Tuning a nanobody against a fungal dehydratase

The target, 4a-hydroxytetrahydrobiopterin dehydratase from Dothideomycetes: MQPKIATGEDENKVKSELEELVSSGWQLDKNEVQVAKTYHLASYRNVKFLSLEIMSRSQLKNHHPVLTTTVSSVTVHWTTHNPPGLTEKDTLMAKYCDNVAEIIGTVDPEESKKCGSAQSQI

The starting binder, a 121-residue nanobody: QVQLVESGGGLVQAGGSLRLSCAASGYTIDDAPMGWFRQAPGKEREGVAAMLPVHGYTLYADSVKGRFTISRDKGKNTVYLQMDSLKPEDTATYYCAAVDSERGGRLDLHWGQGTQVTVSS

Backbone model:
Amino acid sequence: MQPKIATGEDENKVKSELEELVSSGWQLDKNEVQVAKTYHLASYRNVKFLSLEIMSRSQLKNHHPVLTTTVSSVTVHWTTHNPPGLTEKDTLMAKYCDNVAEIIGTVDPEESKKCGSAQSQI
Amino acid sequence: QVQLVESGGGLVQAGGSLRLSCAASGYTIDDAPMGWFRQAPGKEREGVAAMLPVHGYTLYADSVKGRFTISRDKGKNTVYLQMDSLKPEDTATYYCAAVDSERGGRLDLHWGQGTQVTVSS
């Protein structure tokens, strides 16, 4: 894995943080300039809660992701545009996402599609 | 150094109540996501209750809704779990967890050591 780390960063520190993130399910894109992860949630309410916590922290840190939601999932992308590449802002926000998702609770992708026992009775 | 210390566990008869406390030191839990988890022997750890800073939202597992209440006292840097109408199925080690609230570039999830709750029938 050879991430494109932004100019001015401590490259060894950012690489180490990226390795931890990859081990927790984050993926580098094909251009190696951003990381992304998809969380699966038991309900749309939890999709909203996770998204709101991420957006609130992003505003506080003035560092913003691309978020994509479905009825049962949140996909988050982190990169830095100026200077371009991956920075410690990206790795810290990615770790924040993982920690909030653990507090809220995530589910396996198959379970998120069903959301409950009534939907599985076919 | 950051520490979370749970207390308030014990043995209680079914239908009884307990109040768990999680005292934090080494950082402020104000404005941080936090939650209570439990683990029974041979089972995976599961979320029980959470408190989120955005709009003060609270979450509960379906199995505890209406019986358990999460709260916090900002002045004491402490989060609580009030557990009412306890059932034998609530028997577990209970842990609190908190997201570090912007310290030093690390946003670790911090865990306490746990407190045992045993509900006899």

The site was mostly helical. On the target, Phe49, Tyr96, Val100, Ile103 and Ile104 offered hydrophobic surface, with charged residues such as Glu53, Arg57, Lys95 and Glu102 nearby. The nanobody met it mainly through its CDR2 and CDR3 loops.

All structures and outcomes here are computed predictions, unverified by experiment. Each variant was compared with the parent, meaning the best design up to that point. Numbering runs sequentially along each chain rather than following an antibody scheme.

Leu109Thr, in CDR3, produced looser predicted binding than the parent. Leucine had rested against the target's Asn99, Glu102 and Ile103, whereas threonine kept only a hydrogen bond to Glu102. That bond, even with some new packing elsewhere, apparently did not repay the lost nonpolar contact.

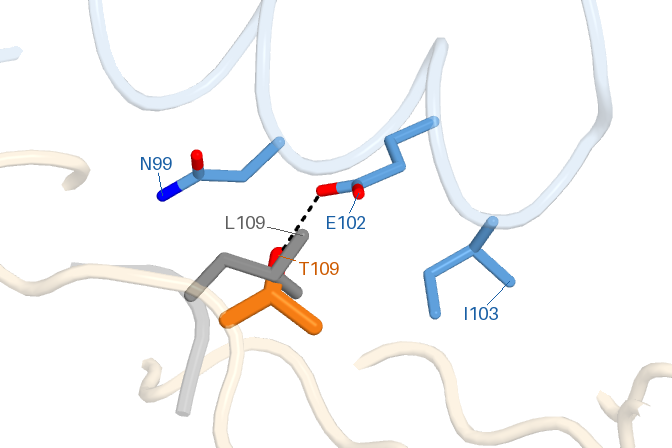
Leu109Thr beside target Asn99, Glu102 and Ile103, with the old side chain gray, the new one orange and target residues blue. Dashes in these pictures mark polar contacts in a single prediction; a bond that most other predictions lack is treated as absent in the text.

Variant Val54His, in CDR2, had a modelled affinity similar to the parent's. Valine had touched the target's Leu52 and Glu53, with a backbone hydrogen bond to the latter. Histidine hydrogen-bonded to Glu53 without that packing, while the binder's Tyr57 picked up the Leu52 contact. The exchange seems to have been even.

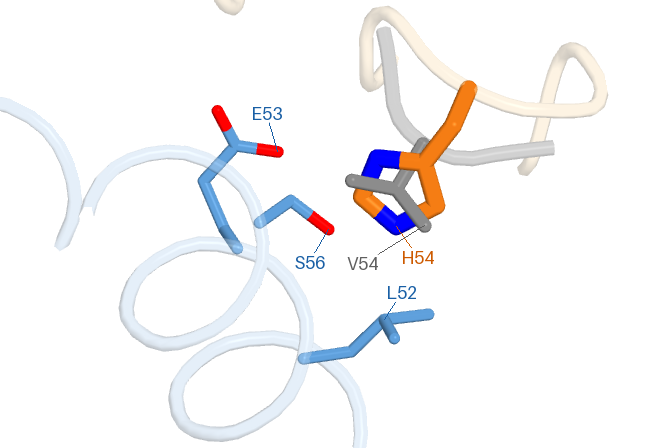
Val54His with target Leu52, Glu53 and Ser56.

Val54Tyr likewise had a neutral influence on predicted binding. The ring lay against the target's Glu53 and Ser56, giving up the Leu52 contact and the backbone bond. Position 54 appeared to have room for larger side chains without rewarding them, and valine stayed.

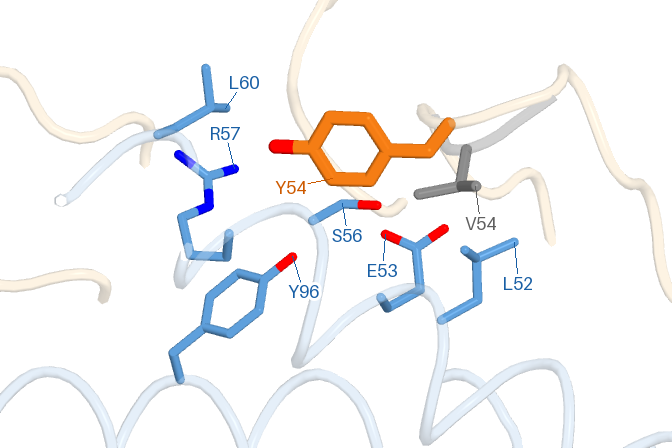
Val54Tyr with target Leu52, Glu53, Ser56 and Arg57.

Asp31Lys + Gly35Ile + Val54Tyr produced much looser predicted binding. Lys31 in CDR1 and Tyr54 both hydrogen-bonded to the target's Arg57, and Ile35 pressed on Ile103, which glycine had only grazed. But the binder shifted, losing contacts from its Phe37 to Ile103, Leu52 to Phe49 and Val99 to Tyr96. Since Val54Tyr alone was neutral, suspicion falls on the other substitutions or on the combination.

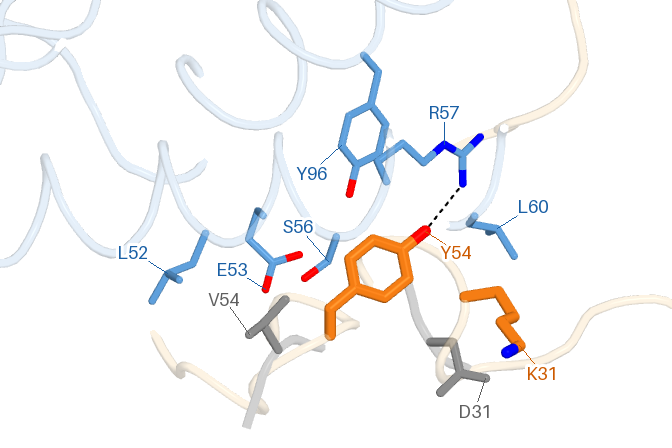
Val54Tyr and Asp31Lys with target Glu53, Ser56, Arg57 and Leu60.

Variant Leu52Thr + Tyr57Gln + Leu109His had a lower computed affinity. In CDR2, Thr52 hydrogen-bonded to the target's Glu53 and touched Ile103, but gave up leucine's hold on Phe49 and Ile104. Gln57 kept tyrosine's Phe49 contact and added Ile104. His109 found no lasting partner, and the binder moved. Replacing hydrophobic leucines with polar residues plausibly hurt, though no single substitution can be blamed.

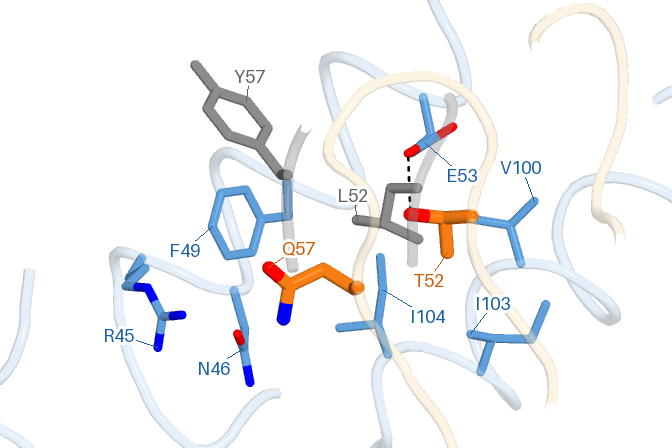
Leu52Thr and Tyr57Gln with target Phe49, Glu53, Ile103 and Ile104.

Leu52Tyr strongly disfavored binding in the prediction. The binder's leucine had sat among the target's Phe49, Glu53 and Ile104; with tyrosine, the complex could not be placed reliably. The rigid ring may have been too large for that space, but there were no dependable contacts to check this against.

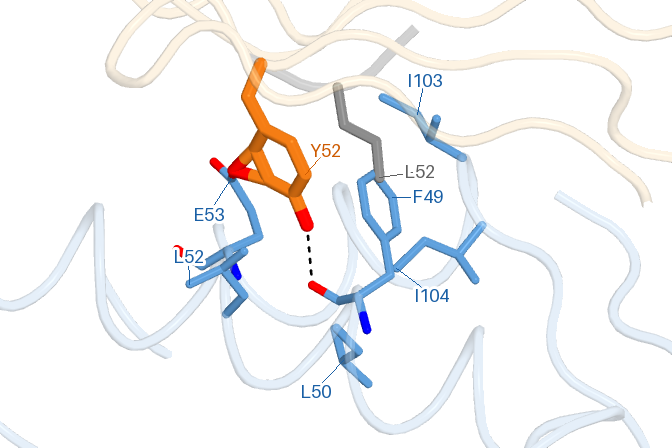
Leu52Tyr with target Phe49, Glu53 and Ile104.

Leu109Phe produced looser modelled binding. Phenylalanine touched the same target residues as leucine, Asn99, Glu102 and Ile103, so the contacts do not explain the loss. Together with threonine, it suggested that this spot needed leucine's shape as well as its hydrophobicity.

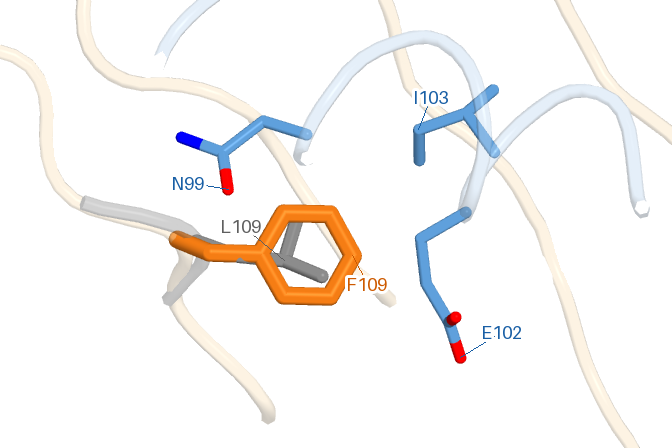
Leu109Phe with target Asn99, Glu102 and Ile103.

Variant Ser101Ile, in CDR3, had a much higher predicted affinity and became the parent. Serine had hardly reached the target's Arg57, while isoleucine packed against it and gained a backbone hydrogen bond to it. Arginine has a long hydrocarbon stem beneath its charged tip, which probably made a good surface for a branched, nonpolar side chain.

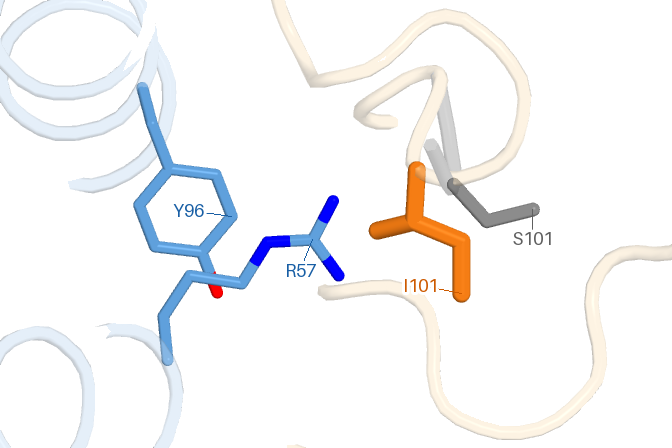
Ser101Ile with target Arg57 and Tyr96.

Asp108Tyr, also in CDR3, was predicted to disfavor binding. Aspartate had formed a salt bridge with the target's Lys95, and tyrosine merely leaned against that lysine. Despite a new backbone bond from the binder's Thr58 to Arg45, losing the charge pair seems to have mattered more.

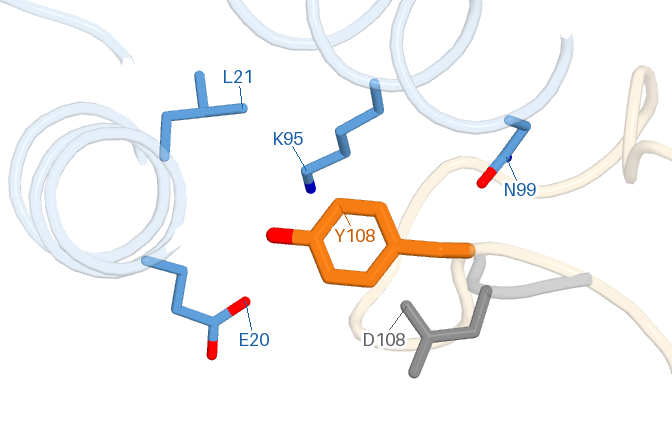
Asp108Tyr with target Lys95 and Asn99.

Val99Ile, in CDR3, produced tighter computed binding and was carried forward. Isoleucine kept valine's contacts with the target's Tyr96 and Asn99 and extended to Val100, so its extra carbon likely filled spare room. Nearby, the binder's Leu107 reached Leu92, and Arg106 gained a backbone bond to Lys95 while bringing their like charges close. Ile101 lost its backbone bond to Arg57, hinting that packing was its more lasting contribution.

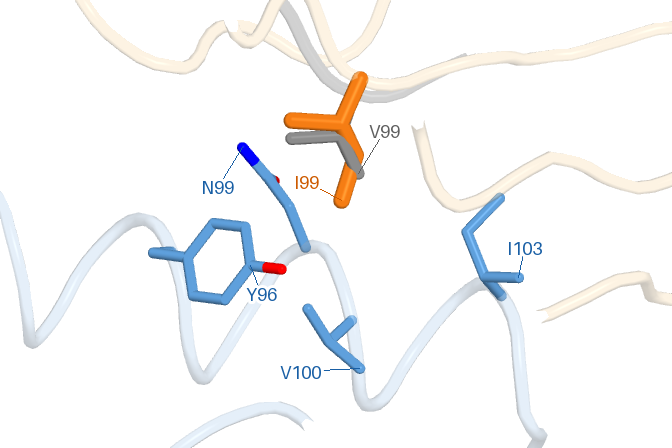
Val99Ile with target Tyr96, Asn99, Val100 and Ile103.

Variant Leu109Arg had a far lower predicted affinity. The target's Glu102 might look like an inviting partner for arginine, but no trustworthy bound structure emerged. A long, charged side chain was presumably a poor substitute for leucine beside Ile103.

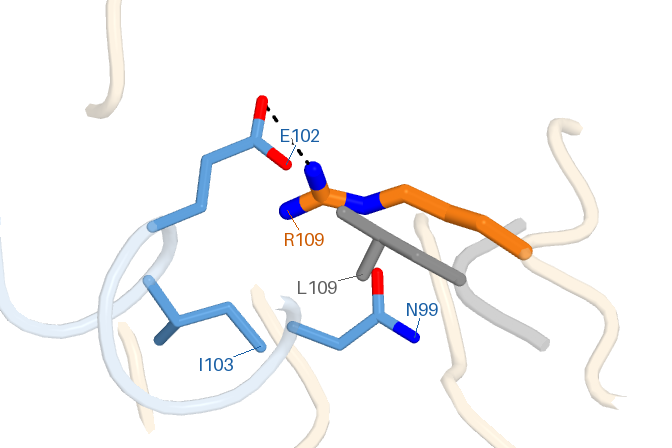
Leu109Arg with target Asn99, Glu102 and Ile103.

Pro33Ser, in CDR1, strongly disfavored modelled binding. In this parent, proline only brushed the target's Glu53, Tyr96, Val100 and Ile103, yet serine left the binder's placement uncertain. Such light contacts hardly explain the loss; proline's rigid ring may have been holding the loop in shape.

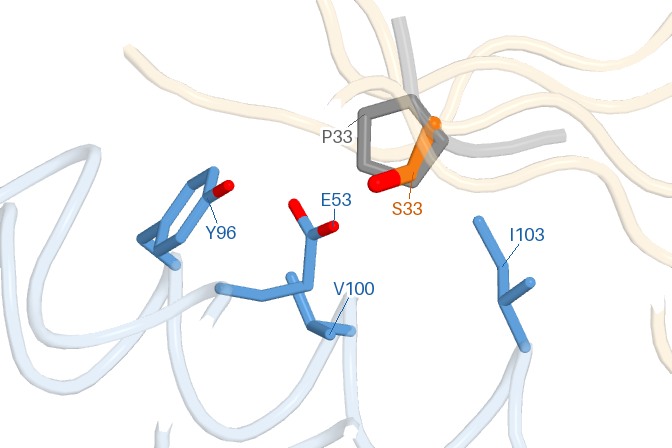
Pro33Ser with target Glu53, Tyr96, Val100 and Ile103.

Gly35Trp + Leu52His + Tyr57Met produced much looser predicted binding, with no reliable arrangement of the complex. In the parent, Gly35 lay just within reach of the target's Ile103, Leu52 touched Phe49, Glu53 and Ile104, and Tyr57 covered Phe49 and the target's Leu52. Crowding by tryptophan or the polarity of histidine could have been responsible, but the effects cannot be separated.

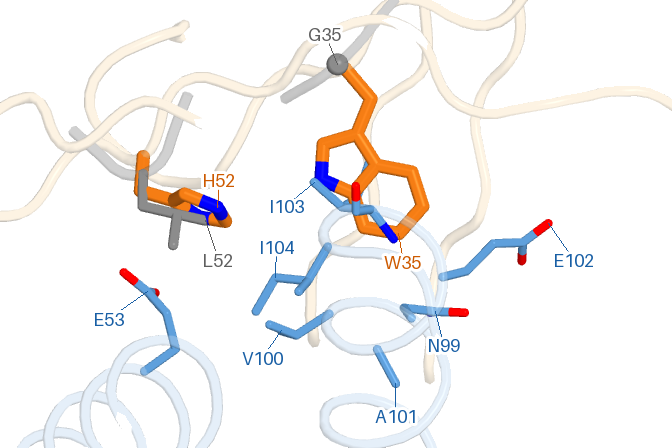
Leu52His and Gly35Trp, laid onto the parent's pose, with target Glu53, Val100, Ile103 and Ile104.

Variant Leu109Lys had a far lower computed affinity. Lysine held no stable contact in place of leucine's packing on the target's Asn99, Glu102 and Ile103. The binder's Arg106 also lost its bond to Lys95, and Leu107 left Tyr96. As with arginine, a positive charge apparently could not replace a fitted nonpolar side chain.

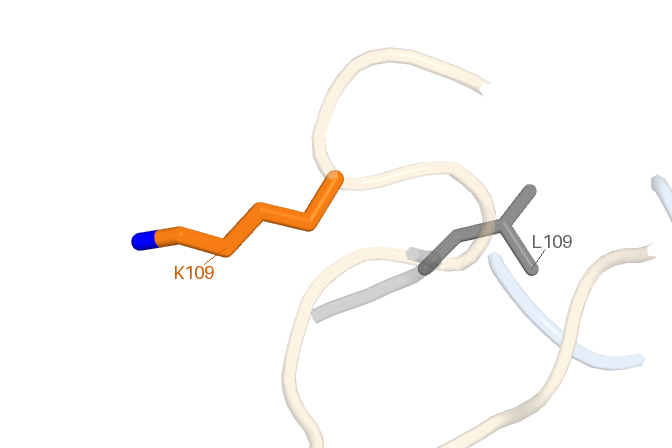
Leu109Lys, with the parent laid onto the new pose and no target residue near enough to draw.

Pro53Ser + Tyr57His + Leu107Tyr was predicted to favor binding and became the parent. In CDR2, Ser53 made a backbone hydrogen bond to the target's Glu53, where proline had lacked a consistent contact, and His57 kept Phe49 but let go of the target's Leu52. In CDR3, Tyr107 retained leucine's packing on Leu92 and Tyr96 and its backbone bond to Asn99, while also reaching Arg57. The binder's Phe37 and Ala50 lost touch with Ile103. Serine's freer backbone and tyrosine's longer reach may both have helped, but neither was tested alone.

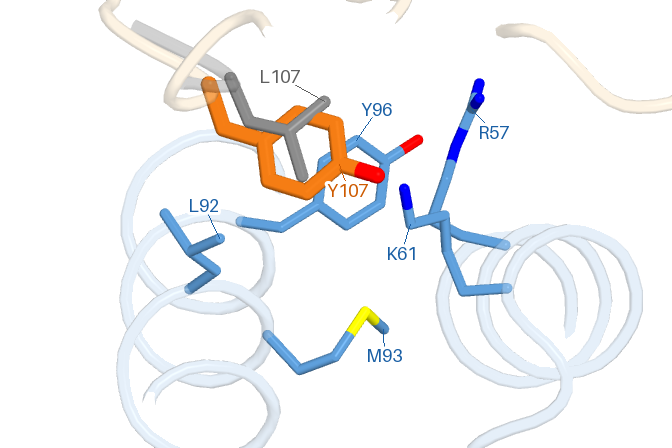
Leu107Tyr with target Arg57, Leu92 and Tyr96.

The best design overall carried Pro53Ser + Tyr57His + Val99Ile + Ser101Ile + Leu107Tyr. It was predicted to bind far better than the start, with a confidently modelled interface.

Its sequence: QVQLVESGGGLVQAGGSLRLSCAASGYTIDDAPMGWFRQAPGKEREGVAAMLSVHGHTLYADSVKGRFTISRDKGKNTVYLQMDSLKPEDTATYYCAAIDIERGGRYDLHWGQGTQVTVSS

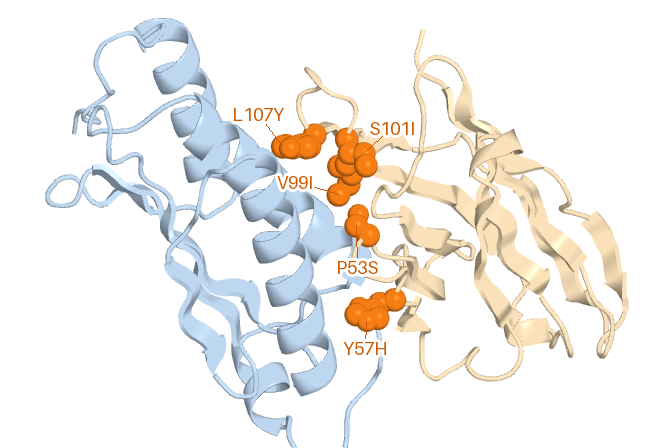
The final complex, with the target pale blue, the binder pale orange and side chains that differ from the start as orange spheres.

For this target, the predictions favor closely fitted nonpolar side chains. In CDR3, that means isoleucine at 101 against the target's Arg57, isoleucine at 99 against Tyr96 and Val100, and leucine at 109 against Asn99, Glu102 and Ile103. In CDR2, the binder's Leu52 and the never-varied Leu59 cover Phe49 and Ile104. The models also favor an acidic residue at 108 to pair with the target's Lys95, and proline at 33. Ser53, His57 and Tyr107 are supported only as a set, while position 54 tolerates histidine or tyrosine without gain.

The predictions argue against polar, aromatic or especially positive replacements at binder position 109, and against tyrosine at 52. Bulk at 35 is also suspect, although it was only tried alongside other substitutions. A new hydrogen bond gained at the cost of hydrophobic packing should not be expected to improve binding here.